The binder covered a surface of the target, an EthD family reductase, where a helical stretch lies beside an exposed β-strand, with loops bordering both. Such a surface offers side chains to pack against and backbone groups for hydrogen bonding.

Target sequence: MHTLVVLFRQPRDPAAFRRHYRNVHLPLVRNIPGLRELRASEELRSAEEQPPYFALFEADFDDESAMQESLTTAEGQAANADIPRFATGGLTVFTYRN

Starting design, an 85-residue minibinder: MISERLLFAIKMVLNFIDDPKVRKEALSVAAEMIEKGESSGKKKFSSGDYEFELSYRREDGIEEFEIEFRKKDDPEYTKFTLIVQ

All structures and effects on binding described here were computed, and none was measured. The starting design could not be placed reliably on the target. Mutations always refer to the binder, and each trial was built on and compared with the best design so far, initially the starting design.

## Trial 1: positions 16, 76 and 78

The variant combining phenylalanine 16 to threonine, glutamate 76 to aspartate and threonine 78 to methionine was predicted to bind more strongly. A defined pose emerged, in which Thr16, in the binder's first helix, rested against target Asn80 and Pro84. Binder Asp76, in a loop, formed a salt bridge with target Arg12, and Met78, in the binder's fourth strand, lay against target Pro84 and Ala87. A smaller helix residue and a more hydrophobic strand residue plausibly improved the fit, although no mutation could be credited individually. All three were carried forward.

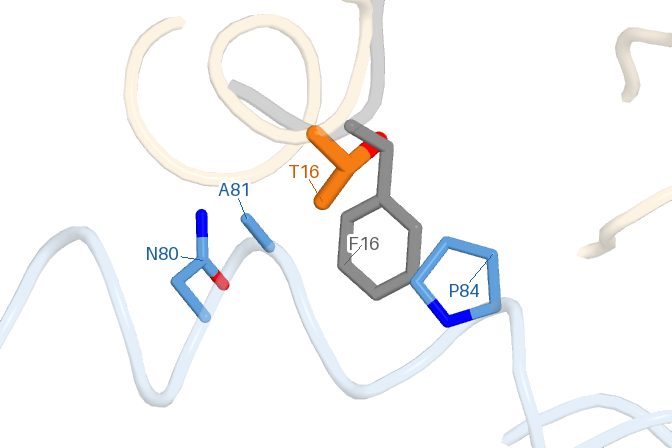
Phenylalanine 16 to threonine, with the old binder laid onto the new pose, the old side chain in gray, the new one in orange, and target Asn80, Ala81 and Pro84 in blue. Dashes in these pictures mark polar contacts in a single prediction; only those that persist from model to model count as bonds in the text.

## Trial 2: positions 77 and 82

The predicted effect of tyrosine 77 to glutamine and leucine 82 to phenylalanine on binding was strongly negative. Binder loop residue Tyr77 had only grazed target Thr88, while Leu82, in the fourth strand, had packed against target Val93. The variant had no reliable pose and was discarded. A rigid ring may have crowded Val93, but loss of the tyrosine could also have contributed.

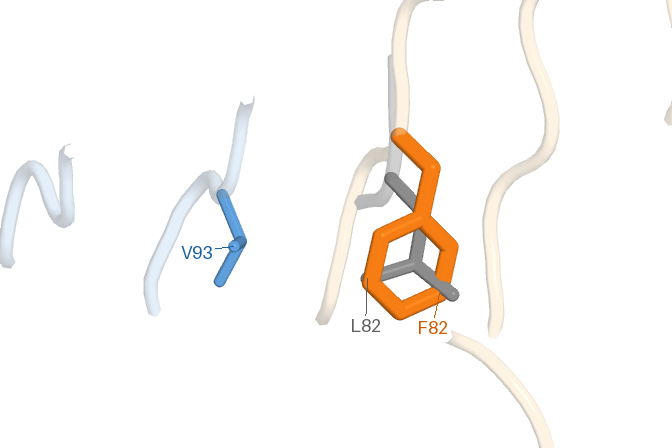
Leucine 82 to phenylalanine, beside target Val93.

## Trial 3: positions 20 and 32

Proline 20 to lysine and glutamate 32 to lysine left the modelled binder holding the target about as tightly as before. Both positions lay in the second helix and made no lasting target contact in either form, consistent with the neutral result. Neither mutation was kept.

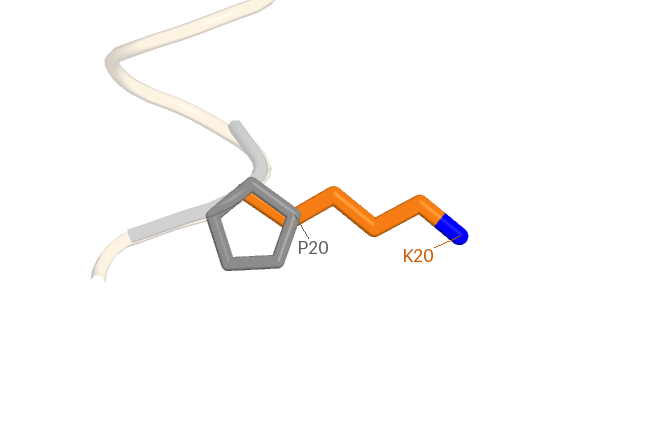
Proline 20 to lysine, with no target residue close enough to draw.

## Trial 4: positions 38 and 64

The variant with glutamate 38 to lysine and glutamate 64 to threonine was predicted to bind more strongly. Neither site, in a loop and the third strand respectively, engaged the target before or after, so contacts did not explain the gain. The binder's less negative charge was one possible cause. Both mutations were retained.

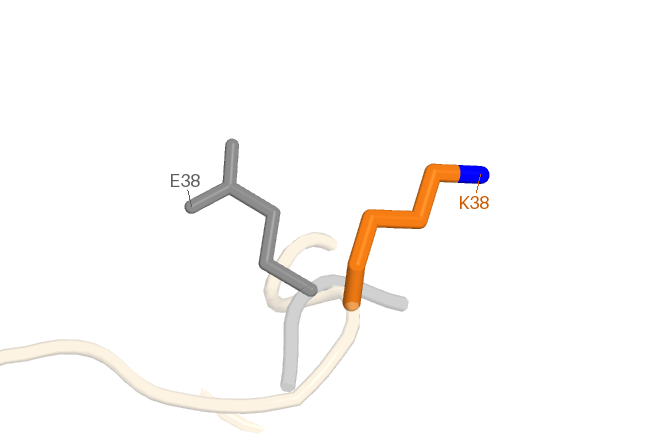
Glutamate 38 to lysine, with no target residue within drawing range.

## Trial 5: positions 35 and 46

The computed effect of glutamate 35 to tyrosine and serine 46 to lysine on binding was negative. These positions, in the second helix and first strand, had no persistent target contacts in either design, leaving the decline unexplained. The pair was dropped.

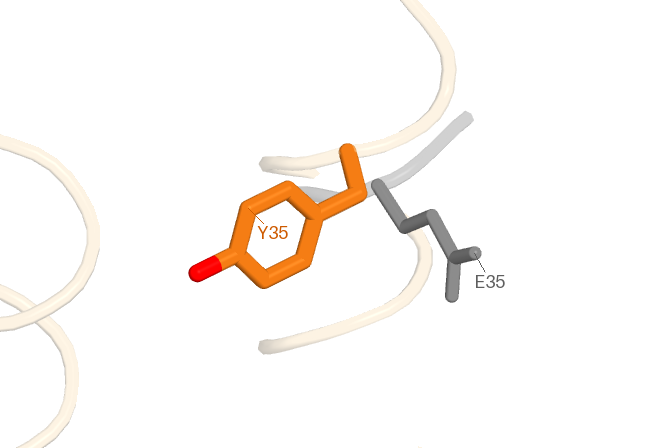
Glutamate 35 to tyrosine, with no target residue near enough to show.

## Trial 6: positions 16 and 76

Threonine 16 to leucine and aspartate 76 to tryptophan made the modelled binder hold the target far less tightly. Binder Thr16 had sat against target Asn80 and Pro84, and binder Asp76 had paired with target Arg12. The variant could no longer be placed with confidence and was rejected. Added bulk at either site, or loss of the charge facing the arginine, could have been responsible.

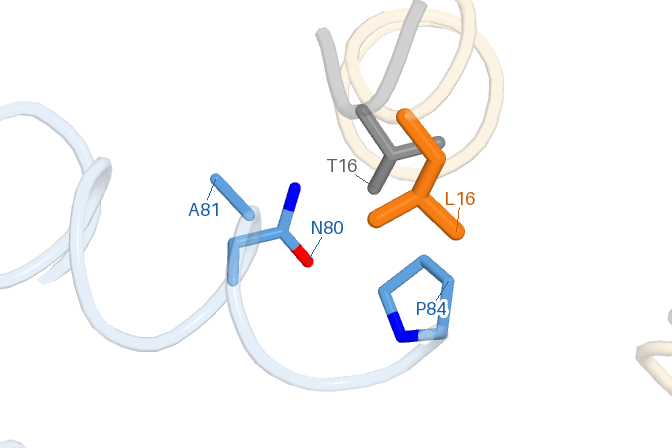
Threonine 16 to leucine, with target Asn80, Ala81 and Pro84.

## Trial 7: position 35

The variant carrying only glutamate 35 to tyrosine was predicted to bind less strongly and was not kept. This mutation was therefore unfavorable even without the lysine that accompanied it in trial 5. Neither side chain made sustained contact with the target, so the cause may have been indirect, perhaps an effect on the binder's second helix.

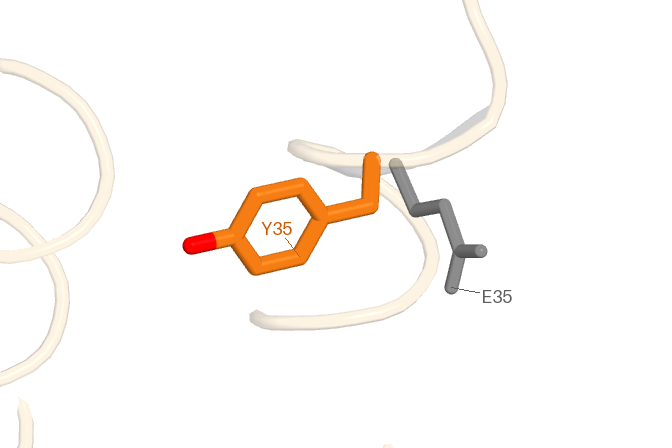
Glutamate 35 to tyrosine, with the target too distant to draw.

## Trial 8: positions 81 and 83

The predicted effect of threonine 81 to tyrosine and isoleucine 83 to phenylalanine on binding was strongly negative. Both lay where the binder's fourth strand paired with the target's strand. Backbone hydrogen bonds had joined binder Thr81 to target Leu91 and Val93, and binder Ile83 to target Val93, while both residues packed against target Thr92.

No dependable pose remained, and the mutations were discarded. Threonine and isoleucine are compact, β-branched residues that favor strands, and aromatic rings may have been too large to let the backbones meet.

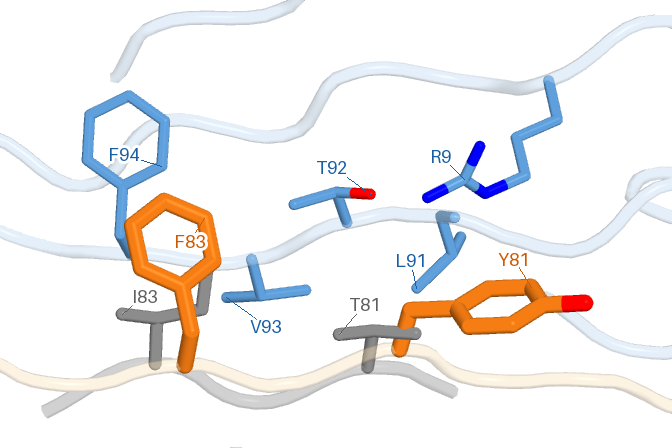
Threonine 81 to tyrosine and isoleucine 83 to phenylalanine, with target Arg9, Leu91, Thr92, Val93 and Phe94.

## Trial 9: position 23

Arginine 23 to glutamine made the modelled binder hold the target more tightly and was carried forward. The gain belonged to this mutation alone, yet the interface offered no explanation, because neither residue at this second-helix position touched the target consistently.

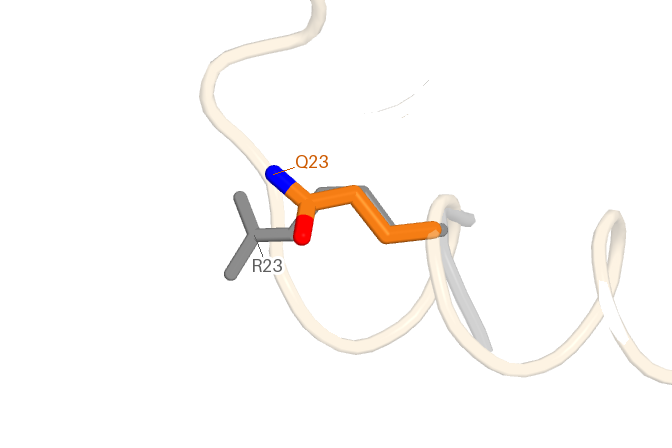
Arginine 23 to glutamine, with no target residue close enough to show.

## Trial 10: positions 16 and 80

The variant with threonine 16 to arginine and phenylalanine 80 to tryptophan was predicted to bind far less strongly. Binder Thr16 had fitted against target Asn80, Ala81 and Pro84, and binder Phe80, in the fourth strand, had covered the target's hydrophobic Ile83 and Leu91. The variant lost its defined pose and was set aside. Both replacements were larger, suggesting that at least one site lacked spare room.

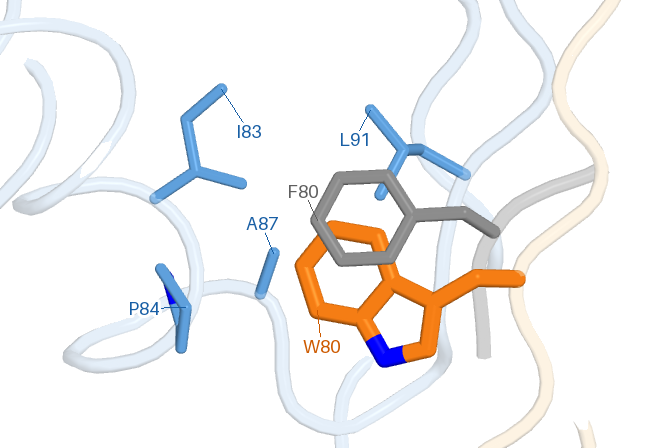
Phenylalanine 80 to tryptophan, among target Ile83, Pro84, Ala87 and Leu91.

## Trial 11: positions 12 and 81

The computed effect of methionine 12 to glycine and threonine 81 to leucine on binding was strongly negative. Binder Met12, in the first helix, had packed against target Leu71 and made a backbone hydrogen bond to target Asn80. Binder Thr81 had supported the strand pairing and touched target Thr92. The pose became uncertain, and neither mutation was kept. Glycine removes side-chain packing and tends to destabilize helices, while leucine lacks threonine's β-branch and hydroxyl, so either could have caused the loss.

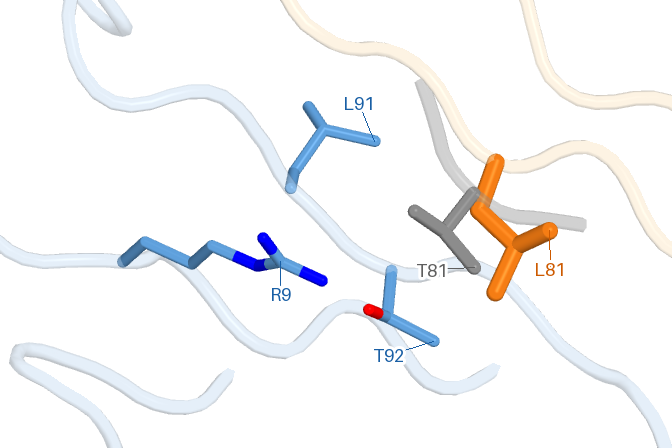
Threonine 81 to leucine, near target Arg9, Leu91 and Thr92.

## Trial 12: positions 18 and 78

Aspartate 18 to proline and methionine 78 to isoleucine tightened the binder's predicted hold on the target. Loop position 18 had no regular target contact either way, and binder Ile78 met target Pro84 and Ala87, as methionine had. Proline may have stiffened the loop, or isoleucine may have suited the strand better while preserving hydrophobic packing. Both entered the best design so far.

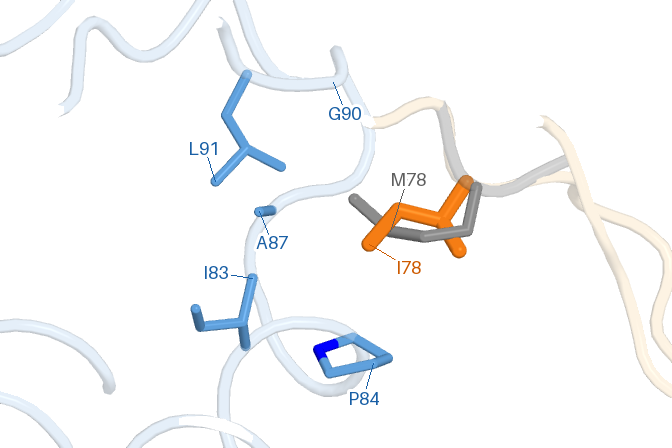
Methionine 78 to isoleucine, with target Ile83, Pro84, Ala87, Gly90 and Leu91.

## Trial 13: positions 8, 79 and 83

The variant combining phenylalanine 8 to methionine, lysine 79 to leucine and isoleucine 83 to valine was predicted to bind far less strongly. In the binder's first helix, Phe8 had spanned target Gln68, Leu71 and Thr72, whereas Met8 reached only Gln68. Binder Val83 kept the backbone hydrogen bond with target Val93 but lost the packing against target Thr92. Position 79 retained its backbone bond with target Leu91. Because the strands stayed paired, reduced side-chain packing was the likeliest explanation. All three mutations were dropped.

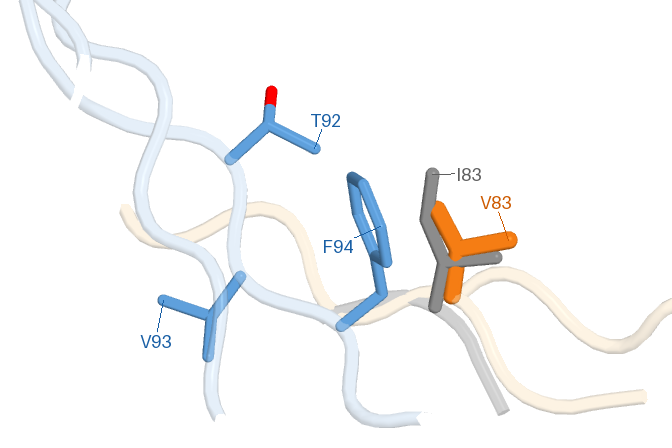
Isoleucine 83 to valine, beside target Thr92, Val93 and Phe94.

## Trial 14: positions 29 and 32

The predicted effect of valine 29 to isoleucine and glutamate 32 to lysine on binding was roughly neutral. As in trial 3, the altered second-helix positions formed no stable target contacts before or after. The best design so far was unchanged.

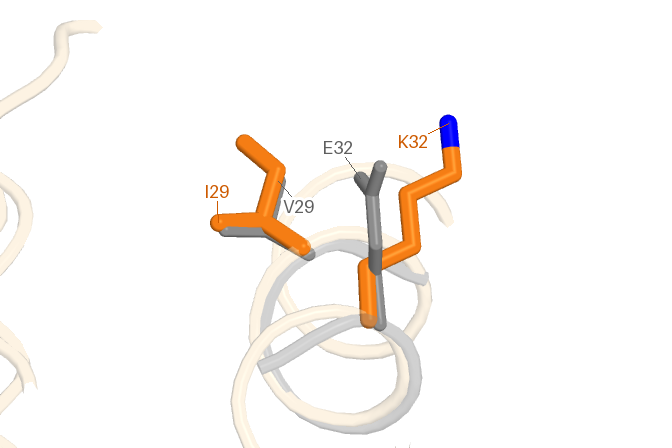
Valine 29 to isoleucine and glutamate 32 to lysine, with no target residue within drawing range.

## Trial 15: position 9

Alanine 9 to glycine left the modelled binder holding the target about as tightly as before. Neither residue at this first-helix position engaged the target. Nearby, binder Met12 lost its contact with target Thr72, suggesting that this particular contact contributed little. The mutation was not retained.

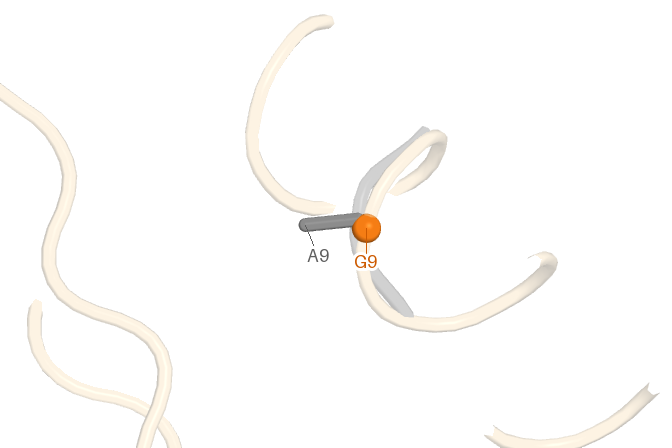
Alanine 9 to glycine, with no target residue near enough to draw.

## Trial 16: positions 1 and 76

The variant with methionine 1 to serine and aspartate 76 to tyrosine was predicted to bind less strongly. The binder's first residue made no lasting target contact in either form. Binder Tyr76 lay against target Arg12 but could not reproduce the aspartate's salt bridge. Loss of that charge pair was the likelier cause, although it was not tested alone. Both mutations were discarded.

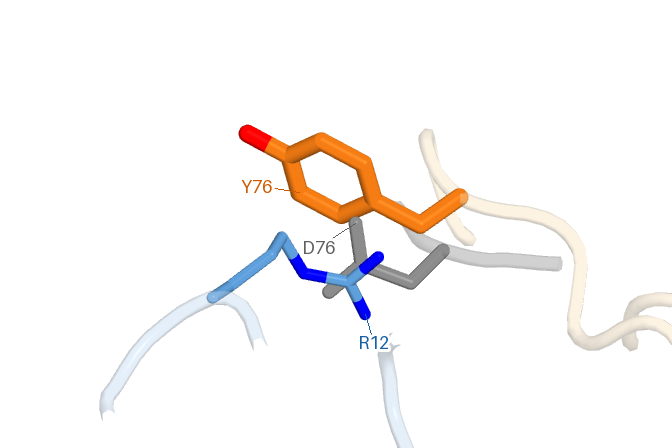
Aspartate 76 to tyrosine, beside target Arg12.

## The final design

The best design overall came from trial 12. It had a confidently modelled interface and was predicted to bind far more strongly than the starting design, from which it differed by carrying Thr16, Pro18, Gln23, Lys38, Thr64, Asp76 and Ile78.

Final sequence: MISERLLFAIKMVLNTIPDPKVQKEALSVAAEMIEKGKSSGKKKFSSGDYEFELSYRREDGIETFEIEFRKKDDPDYIKFTLIVQ

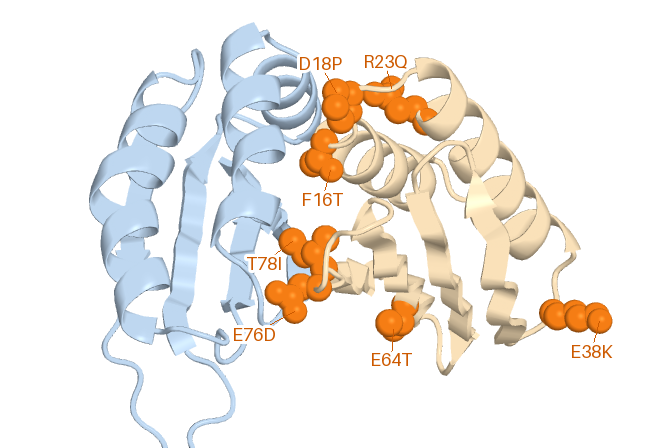
The whole final complex, with the target in pale blue, the binder in pale orange and side chains that differ from the start as orange spheres.

## What the predictions favored

The predictions favored a binder strand paired with the target's strand, through backbone hydrogen bonds from binder positions 79, 81 and 83 to target Leu91 and Val93. Hydrophobic binder side chains reinforced it: Ile78 against target Pro84 and Ala87, Phe80 against target Ile83 and Leu91, Leu82 against target Val93, and Ile83 against target Thr92. The binder's small, polar Thr81 also touched target Thr92 and hydrogen-bonded to target Arg9.

On the binder's first helix, the favored arrangement placed large hydrophobic residues, Phe8 and Met12, over target Leu71 and Thr72, and a small one, Thr16, against target Asn80, Ala81 and Pro84. Complementary charges completed the interface, joining binder Arg5 to target Glu64 and binder Asp76 to target Arg12.

The predictions argued against bulkier residues at binder positions 16 and 80 to 83, reduced packing at 8, 12 and 83, and loss of the aspartate at 76, although each warning rests on mutations made in combination. Away from the interface, single mutations supported choosing glutamine over arginine at binder position 23 and avoiding tyrosine at 35.